Biochemist: A tryptophan stands beside a tyrosine on one helix of our target, a type II toxin-antitoxin system RelE/ParE family toxin from an unclassified Flavobacterium.

The target sequence is: MNYSLKILAVSKQDIKEIALWYGGKQSNLEKKFINAVKKEVSIIHKNPFLYQIRYDDVRIAFTATFPYSIHFTIYQTTIVIKAVYHTSRNSKIWVNQD

The starting minibinder, 67 residues long, is: NPDLRLHPGYPLLERMRKGFAEFAKDQRKEIREVADEKKRAEDREFFAGMVREHRKLLRPVLRRIRQ

A model of the two together, with the target as the first chain:
């Protein structure tokens, strides 16, 4: 099944703001954060049903190297990236990622 | 022992461990090359925080595999 991928404008902005925050700590981290998000989005795109629904219709993936969760839905044939959050903000969601 | 590589959570665990190991190697090299001693110390402390956060991120994955 081929799914299209959409990243909401608010999610793109959140990714940018987090990346700039990391870049402010160490300049090389901006790009590394963006690449970590891109890698996980690519995995979601290839196999979105690998991730179980955690709340409402939202599934959660984790970036491998940074403590951030990617919240997405599958709507018809489209994967929609809705949010990117630091895992500490969503501890209940983090526990449910089992 | 049953091969942990067959557990459904193992691909995520491996990706997280390997990905962070590569990241950490690069980070240690870049921090070591920072000329200003105060900045280098600050970068080391921030990196130590990242290591701690990565371990917290791994904990639920490990728990899942054991169950």
């Amino acid at each position: 099944m081929n799914y299209s991928l959409k990243i909401l404008a608010v999610s793109k902005q959140d990714i940018k703001e987090i990346a700039l925050w990391y870049g402010g700590k160490q300049s090389n981290l901006e790009k590394k954060f963006i690449n970590a998000v891109k890698k996980e989005v690519s995995i979601i795109h290839k196999n979105p049903f690998l991730y179980q629904i955690r709340y409402d219709d939202v599934r959660i993936a984790f970036t491998a190297t940074f403590p951030y969760s990617i919240h997405f839905t599958i709507y018809q044939t489209t994967i929609v990236i809705k949010a990117v959050y630091h895992t500490s903000r969503n501890s209940k969601i983090w526990v449910n990622q089992d | 022992n049953p091969d942990l590589r067959l557990h459904p959570g193992y691909p995520l665990l491996e990706r997280m461990r390997k990905g962070f190991a590569e990241f950490a190697k690069d980070q240690r090299k870049e921090i070591r090359e920072v000329a200003d001693e105060k900045k280098r110390a600050e970068d080391r402390e921030f990196f130590a925080g990242m290591v701690r956060e990565h371990r917290k991120l791994l904990r639920p994955v490990l728990r899942r595999i054991r169950q």

How do they meet?

Structural biologist: That pair, the target's W21 and Y22, lies against F46 on the binder's second helix. The binder's first helix pairs R15 and E30 with the target's E40 and K32. Nothing here has been made or assayed, so every structure and outcome is a prediction. Each trial alters the baseline, meaning the best binder so far.

Biochemist: What happens with D43N, on the second helix?

Structural biologist: Predicted affinity is about the same. The amide drops the negative charge and still rests against the target's Q26, but a backbone hydrogen bond to Q26 goes, as does the bond from binder K39 to the backbone of target K25. The starting design remains the baseline.

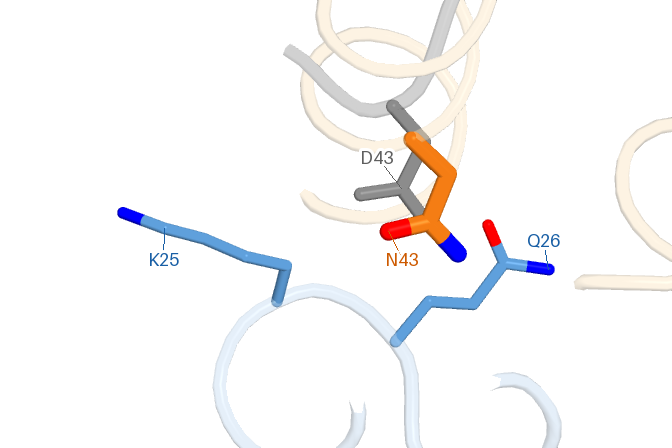
D43N near target K25 and Q26, with the old side chain gray, the new one orange and target residues blue, as in all the close-ups. The close-ups each come from a single predicted structure, whose polar contacts are dashed; the text goes by what most predictions agree on, which may be fewer bonds.

Biochemist: And L12Q/E30V/V61I?

Structural biologist: The modelled interface improves. On the first helix, Q12 just reaches the target's F62, while V30 gives up glutamate's hydrogen bond to target N28 and salt bridge to K32. Binder D26 now pairs with that lysine, perhaps compensating. Position 61, on the second helix, has no lasting contact before or after. No single swap can take the credit, and all three enter the baseline.

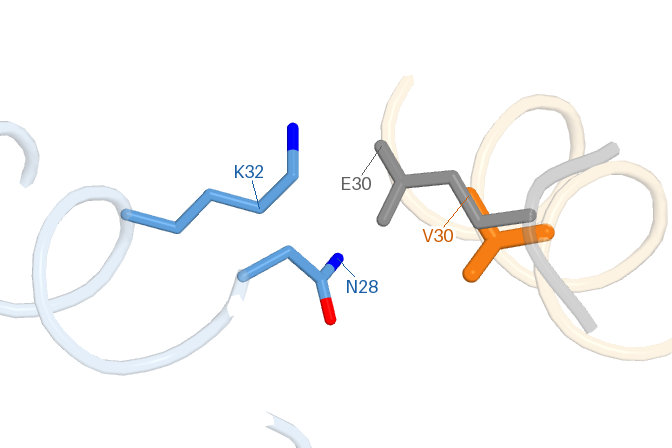
E30V with target N28 and K32.

Biochemist: What about I31V/R64Q/Q67E?

Structural biologist: Together they are predicted to be harmless, with no gain. Binder R64 hydrogen-bonds to target Q52 and lies against D98, but sits near the positive R54. Glutamine removes both the contacts and the like charge, which may cancel out. V31 grazes target Q26 as isoleucine does, and the terminal E67 loses a faint touch on D98. None is kept.

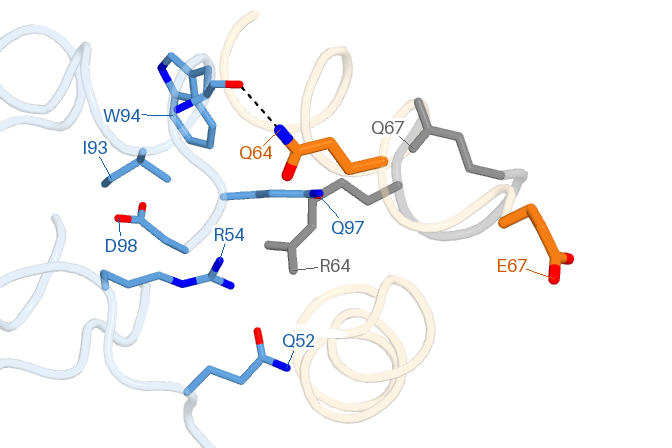
R64Q and Q67E with target Q52, R54, W94, Q97 and D98.

Biochemist: How does F46Q fare?

Structural biologist: Predicted affinity is far lower. The phenylalanine ring nestles among the target's W21, Y22, K25 and L29, whereas glutamine holds only K25. A polar amide probably cannot cover that aromatic and aliphatic patch, so F46 stays.

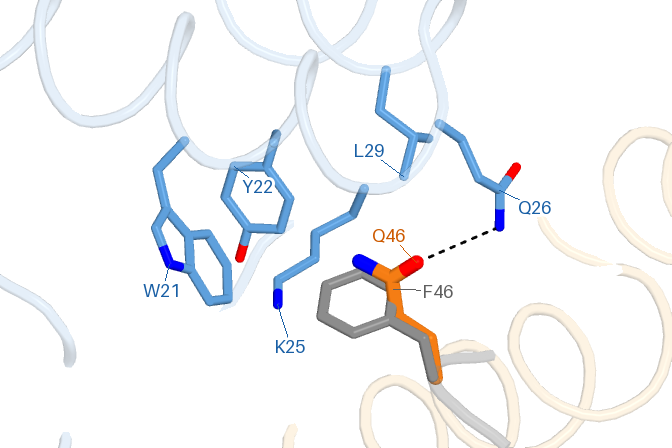
F46Q with target W21, Y22, K25 and L29.

Biochemist: What does I31V do alone?

Structural biologist: It is computed to be neutral. Either branched side chain only brushes the target's Q26 from the first helix, so the extra carbon of isoleucine seems to matter little. The baseline keeps I31.

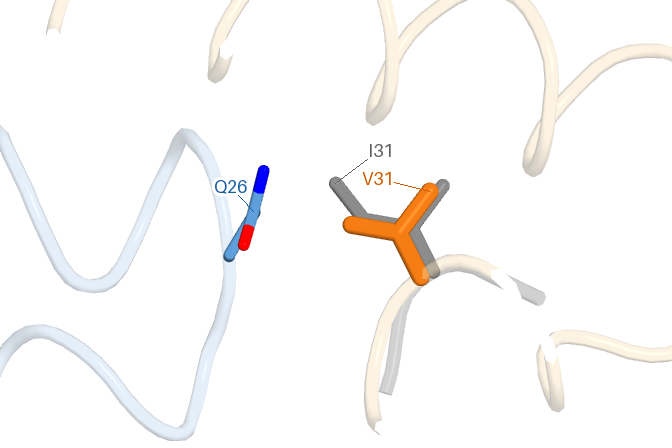
I31V beside target Q26.

Biochemist: Next is Q12E/K39L/L57F.

Structural biologist: The modelled interface deteriorates badly, and no reliable complex emerges. In the baseline, Q12 skims target F62, K39 bonds to the backbone of target K25, and L57 sits against target F62 and T87. This set adds a negative charge, removes a hydrogen-bond donor and enlarges a side chain, so the cause is unclear. It is dropped.

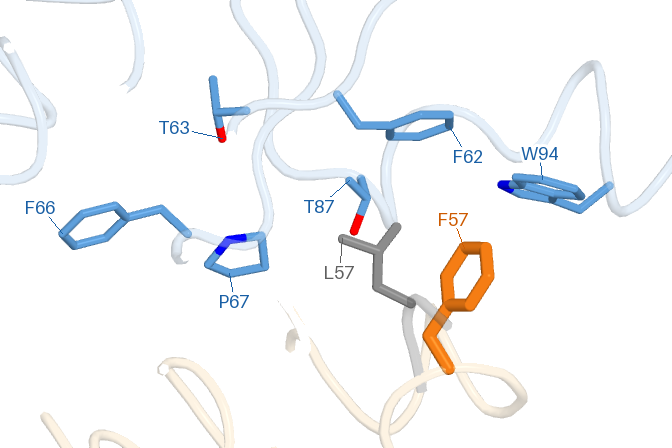
L57F with target F62, P67, T87 and W94.

Biochemist: And D26E, on the first helix?

Structural biologist: Predicted affinity hardly moves. Glutamate makes the same salt bridge to the target's K32 as aspartate, suggesting that the flexible lysine accommodates either length. D26 stays.

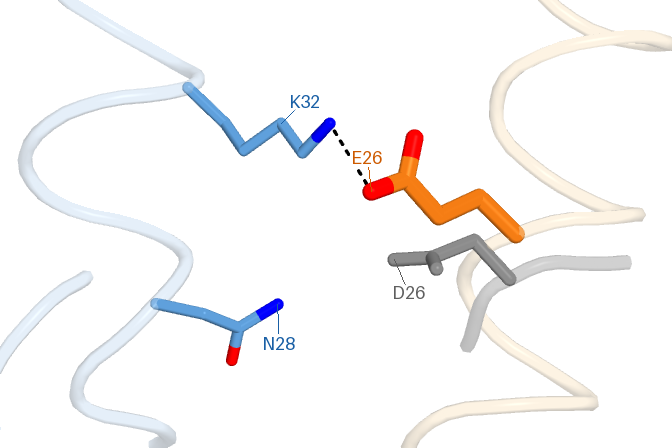
D26E with target N28 and K32.

Biochemist: What about D26F?

Structural biologist: That swap is computed to be strongly unfavorable, with no dependable placement of the binder. A ring cannot form the salt bridge to target K32, and it adds bulk. Since both acids serve, the charge may be what counts. The baseline is unchanged.

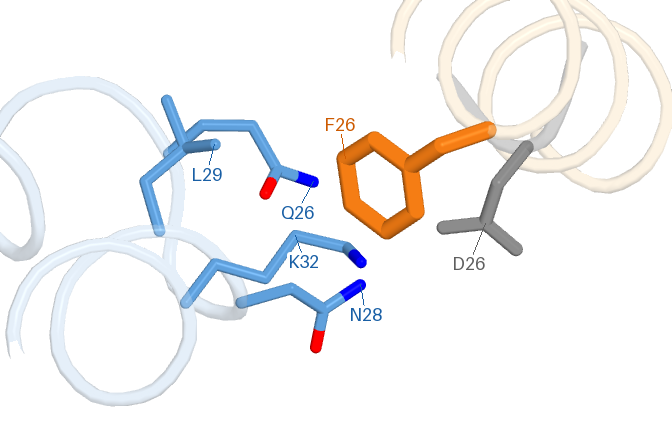
D26F with target Q26, N28, L29 and K32.

Biochemist: How does L57F do by itself?

Structural biologist: It is predicted to be harmless, though it is not adopted. Phenylalanine meets the target's F62 and T87 just as leucine does, so either hydrophobic shape appears to fit. The earlier triple's setback therefore probably involves Q12E, K39L or the combination.

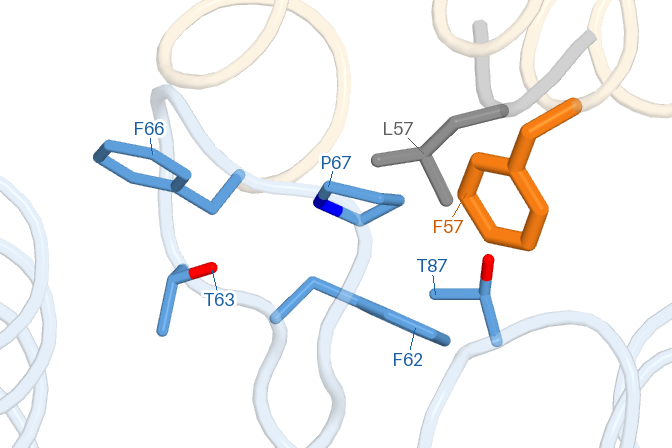
L57F with target F62 and T87.

Biochemist: And F23M, on the first helix?

Structural biologist: The modelled interface holds steady. Phenylalanine lies against the target's L29, K32 and T65. Methionine keeps K32 and T65 and reaches F66, while binder Q27 and M50 take over L29. A flexible nonpolar chain can apparently stand in for the ring, but F23 remains.

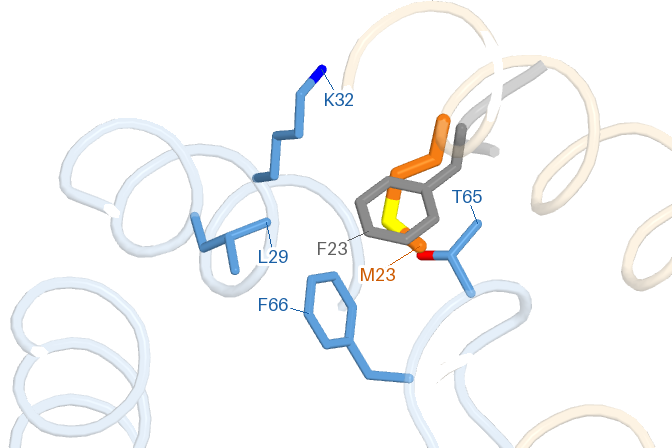
F23M with target L29, K32, T65 and F66.

Biochemist: What comes of M16V?

Structural biologist: Predicted affinity is lower. Methionine extends from the first helix to the target's A64, while valine only skims F62, T63 and A64. Binder Q27 also loses its hydrogen bond to target N28. Valine is probably too short, and its branching suits helices less well. M16 is retained.

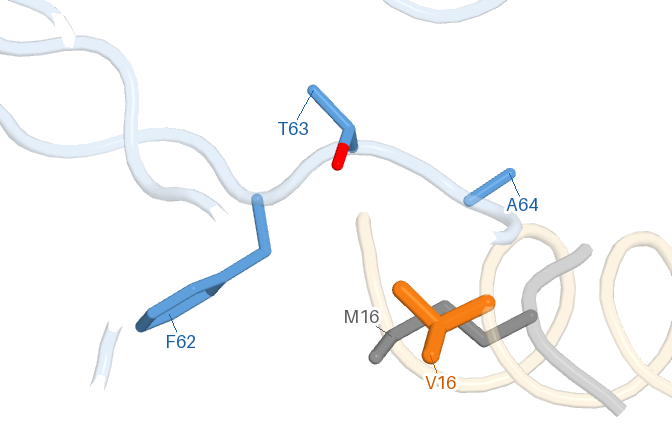
M16V with target F62, T63 and A64.

Biochemist: And I31E?

Structural biologist: It is predicted to be very harmful, leaving the binder's position uncertain. The slight contact between I31 and the target's Q26 does not explain that. Since valine is tolerated, a nonpolar residue here may help hold the binder's own helices together. I31 stays.

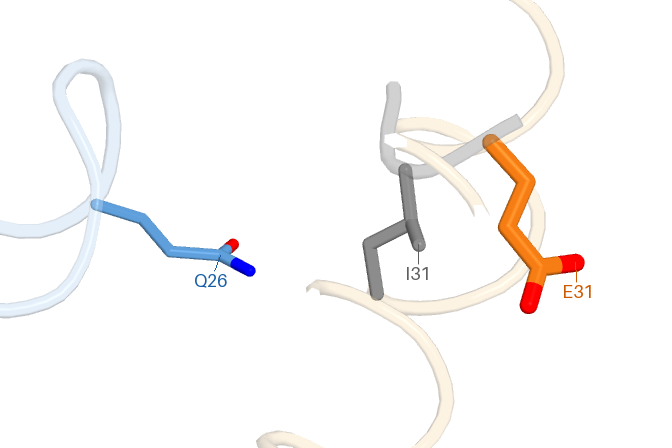
I31E beside target Q26.

Biochemist: What does F23H give?

Structural biologist: The modelled interface deteriorates sharply, with no trustworthy arrangement of the two chains. Histidine offers a ring, but a smaller, polar one, where phenylalanine covers target L29, K32 and T65. Given the methionine result, nonpolar surface seems more important than aromaticity. The swap is discarded.

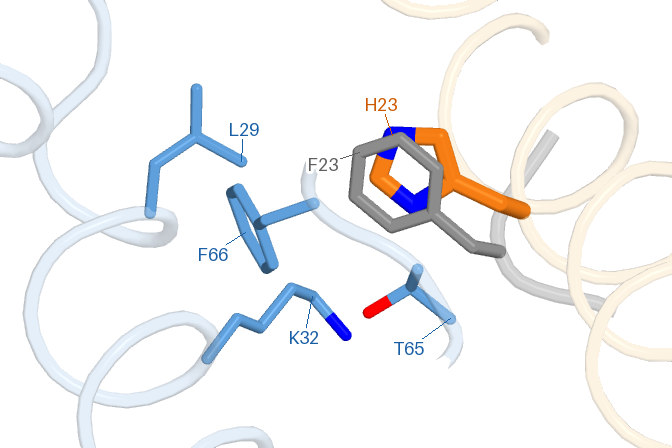
F23H laid onto the earlier design's pose, with target L29, K32, T65 and F66.

Biochemist: How about F20L/F23Y/L57A?

Structural biologist: Predicted affinity falls a long way, and the complex is poorly defined. The set shrinks binder F20, which rests on target T65, adds a hydroxyl to the ring beside target L29, and trims the leucine facing target F62 and T87. Any of these could disturb the packing, and they cannot be separated here. None is carried forward.

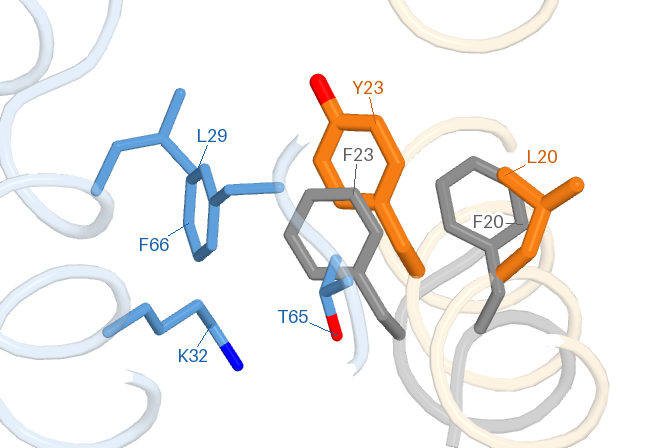
F20L and F23Y with target L29, K32, T65 and F66.

Biochemist: What does D43N do on the present baseline?

Structural biologist: This time it is computed to be favorable, and it joins the baseline. N43 itself touches the target's Q26 less than aspartate does. Elsewhere, binder Q12 bonds to the backbone of target F62, G19 bonds through its backbone to T65, and M50 meets Y22. Against that, binder F23, Q27 and K39 lose their contacts with target K32, N28 and K25, respectively. The Q12 bond also appears in neutral and poorer variants, so the contacts offer no clean explanation. The effect seems to depend on the surrounding sequence.

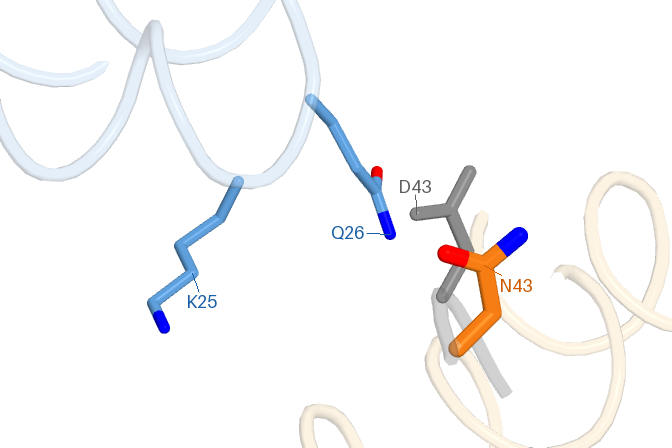
D43N with target K25 and Q26.

Biochemist: Then R15I/G19L/E53Q?

Structural biologist: The set is predicted to be severely harmful, and no convincing binding mode remains. Isoleucine cannot make R15's salt bridge to target E40. Leucine adds bulk where the backbone of G19 approaches target T65, and glutamine removes a charge beside target P67 and H86. The lost bridge and crowding are both plausible causes, but neither is isolated. The baseline stands.

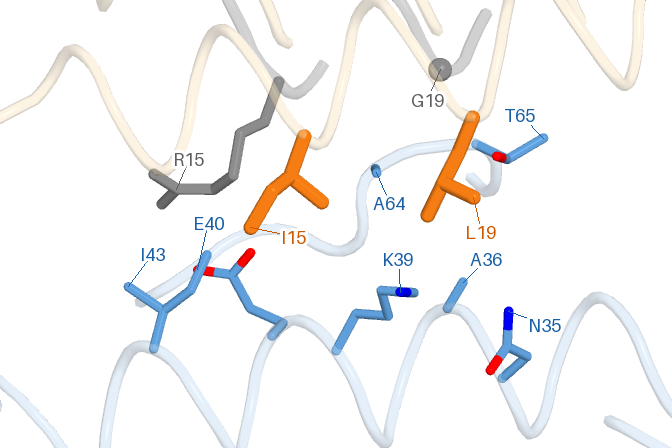
R15I and G19L with target E40, I43, A64 and T65.

Biochemist: And F46N?

Structural biologist: Predicted affinity is much lower. Asparagine keeps the target's K25 but loses W21, Y22, Q26 and L29. That echoes glutamine and supports the idea that this patch needs a large hydrophobic partner. F46 is kept.

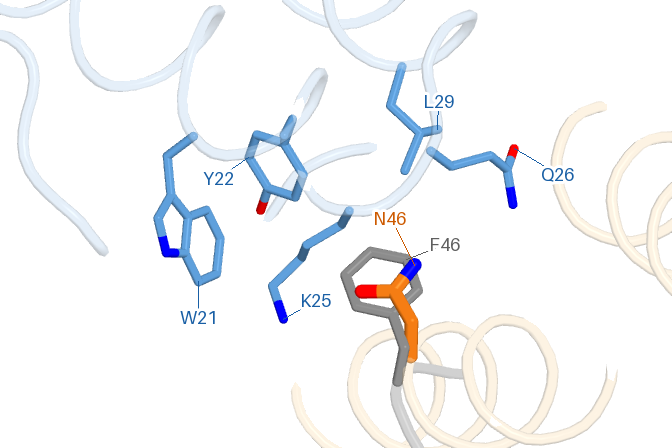
F46N with target W21, Y22, K25, Q26 and L29.

Biochemist: What about P60E, late in the second helix?

Structural biologist: The swap is predicted to be helpful, and it enters the baseline. Proline leans on the target's V95, while glutamate lies against W94. Binder M16, F23 and Q27 regain target A64, K32 and N28, respectively, although the G19 bond to T65 goes and M50 leaves Y22 and P67. Glutamate forms no salt bridge, so the benefit may come from restoring a backbone NH and letting the helix run more regularly.

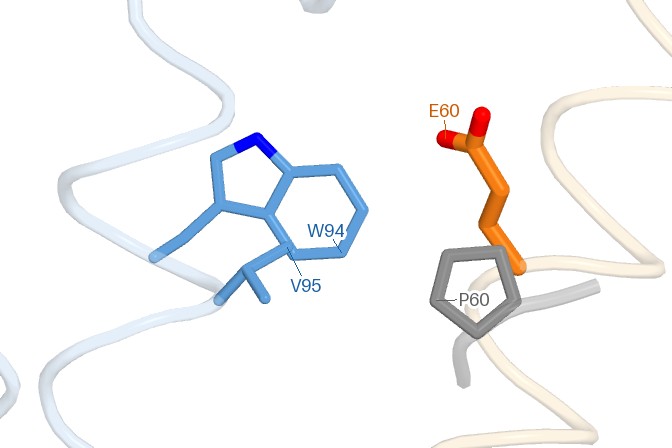
P60E with target W94 and V95.

Biochemist: Which design comes out best overall?

Structural biologist: The one carrying L12Q/E30V/D43N/P60E/V61I. Its predicted affinity is far higher than the starting design's, and its interface is modelled with confidence.

Its sequence is: NPDLRLHPGYPQLERMRKGFAEFAKDQRKVIREVADEKKRAENREFFAGMVREHRKLLREILRRIRQ

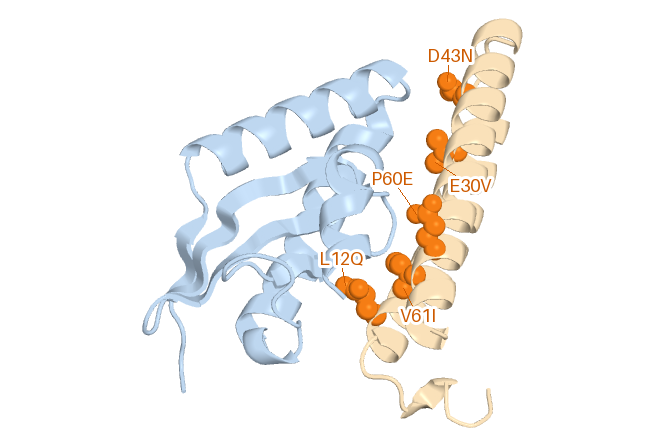
The whole final complex, with the target pale blue, the binder pale orange and side chains that differ from the start as orange spheres.

Biochemist: So what does this target want from a binder?

Structural biologist: The predictions favor a hydrophobic center with charged partners nearby. Binder F46 should cover the target's W21, Y22 and L29. Position 23 suits phenylalanine or methionine against target K32 and T65, position 16 prefers methionine to valine near target A64, and position 57 accepts leucine or phenylalanine by target T87. Position 26 does well with either acid facing target K32. Glutamate beats proline at 60, and asparagine helps at 43 in the improved background. Binder Q12 against target F62, R15 against E40 and F20 against T65 belong to the best model too, though none is changed alone.

The predictions argue against polar amides at binder position 46, histidine at 23, phenylalanine at 26 and glutamate at 31, where isoleucine or valine is preferred despite scarcely meeting the target.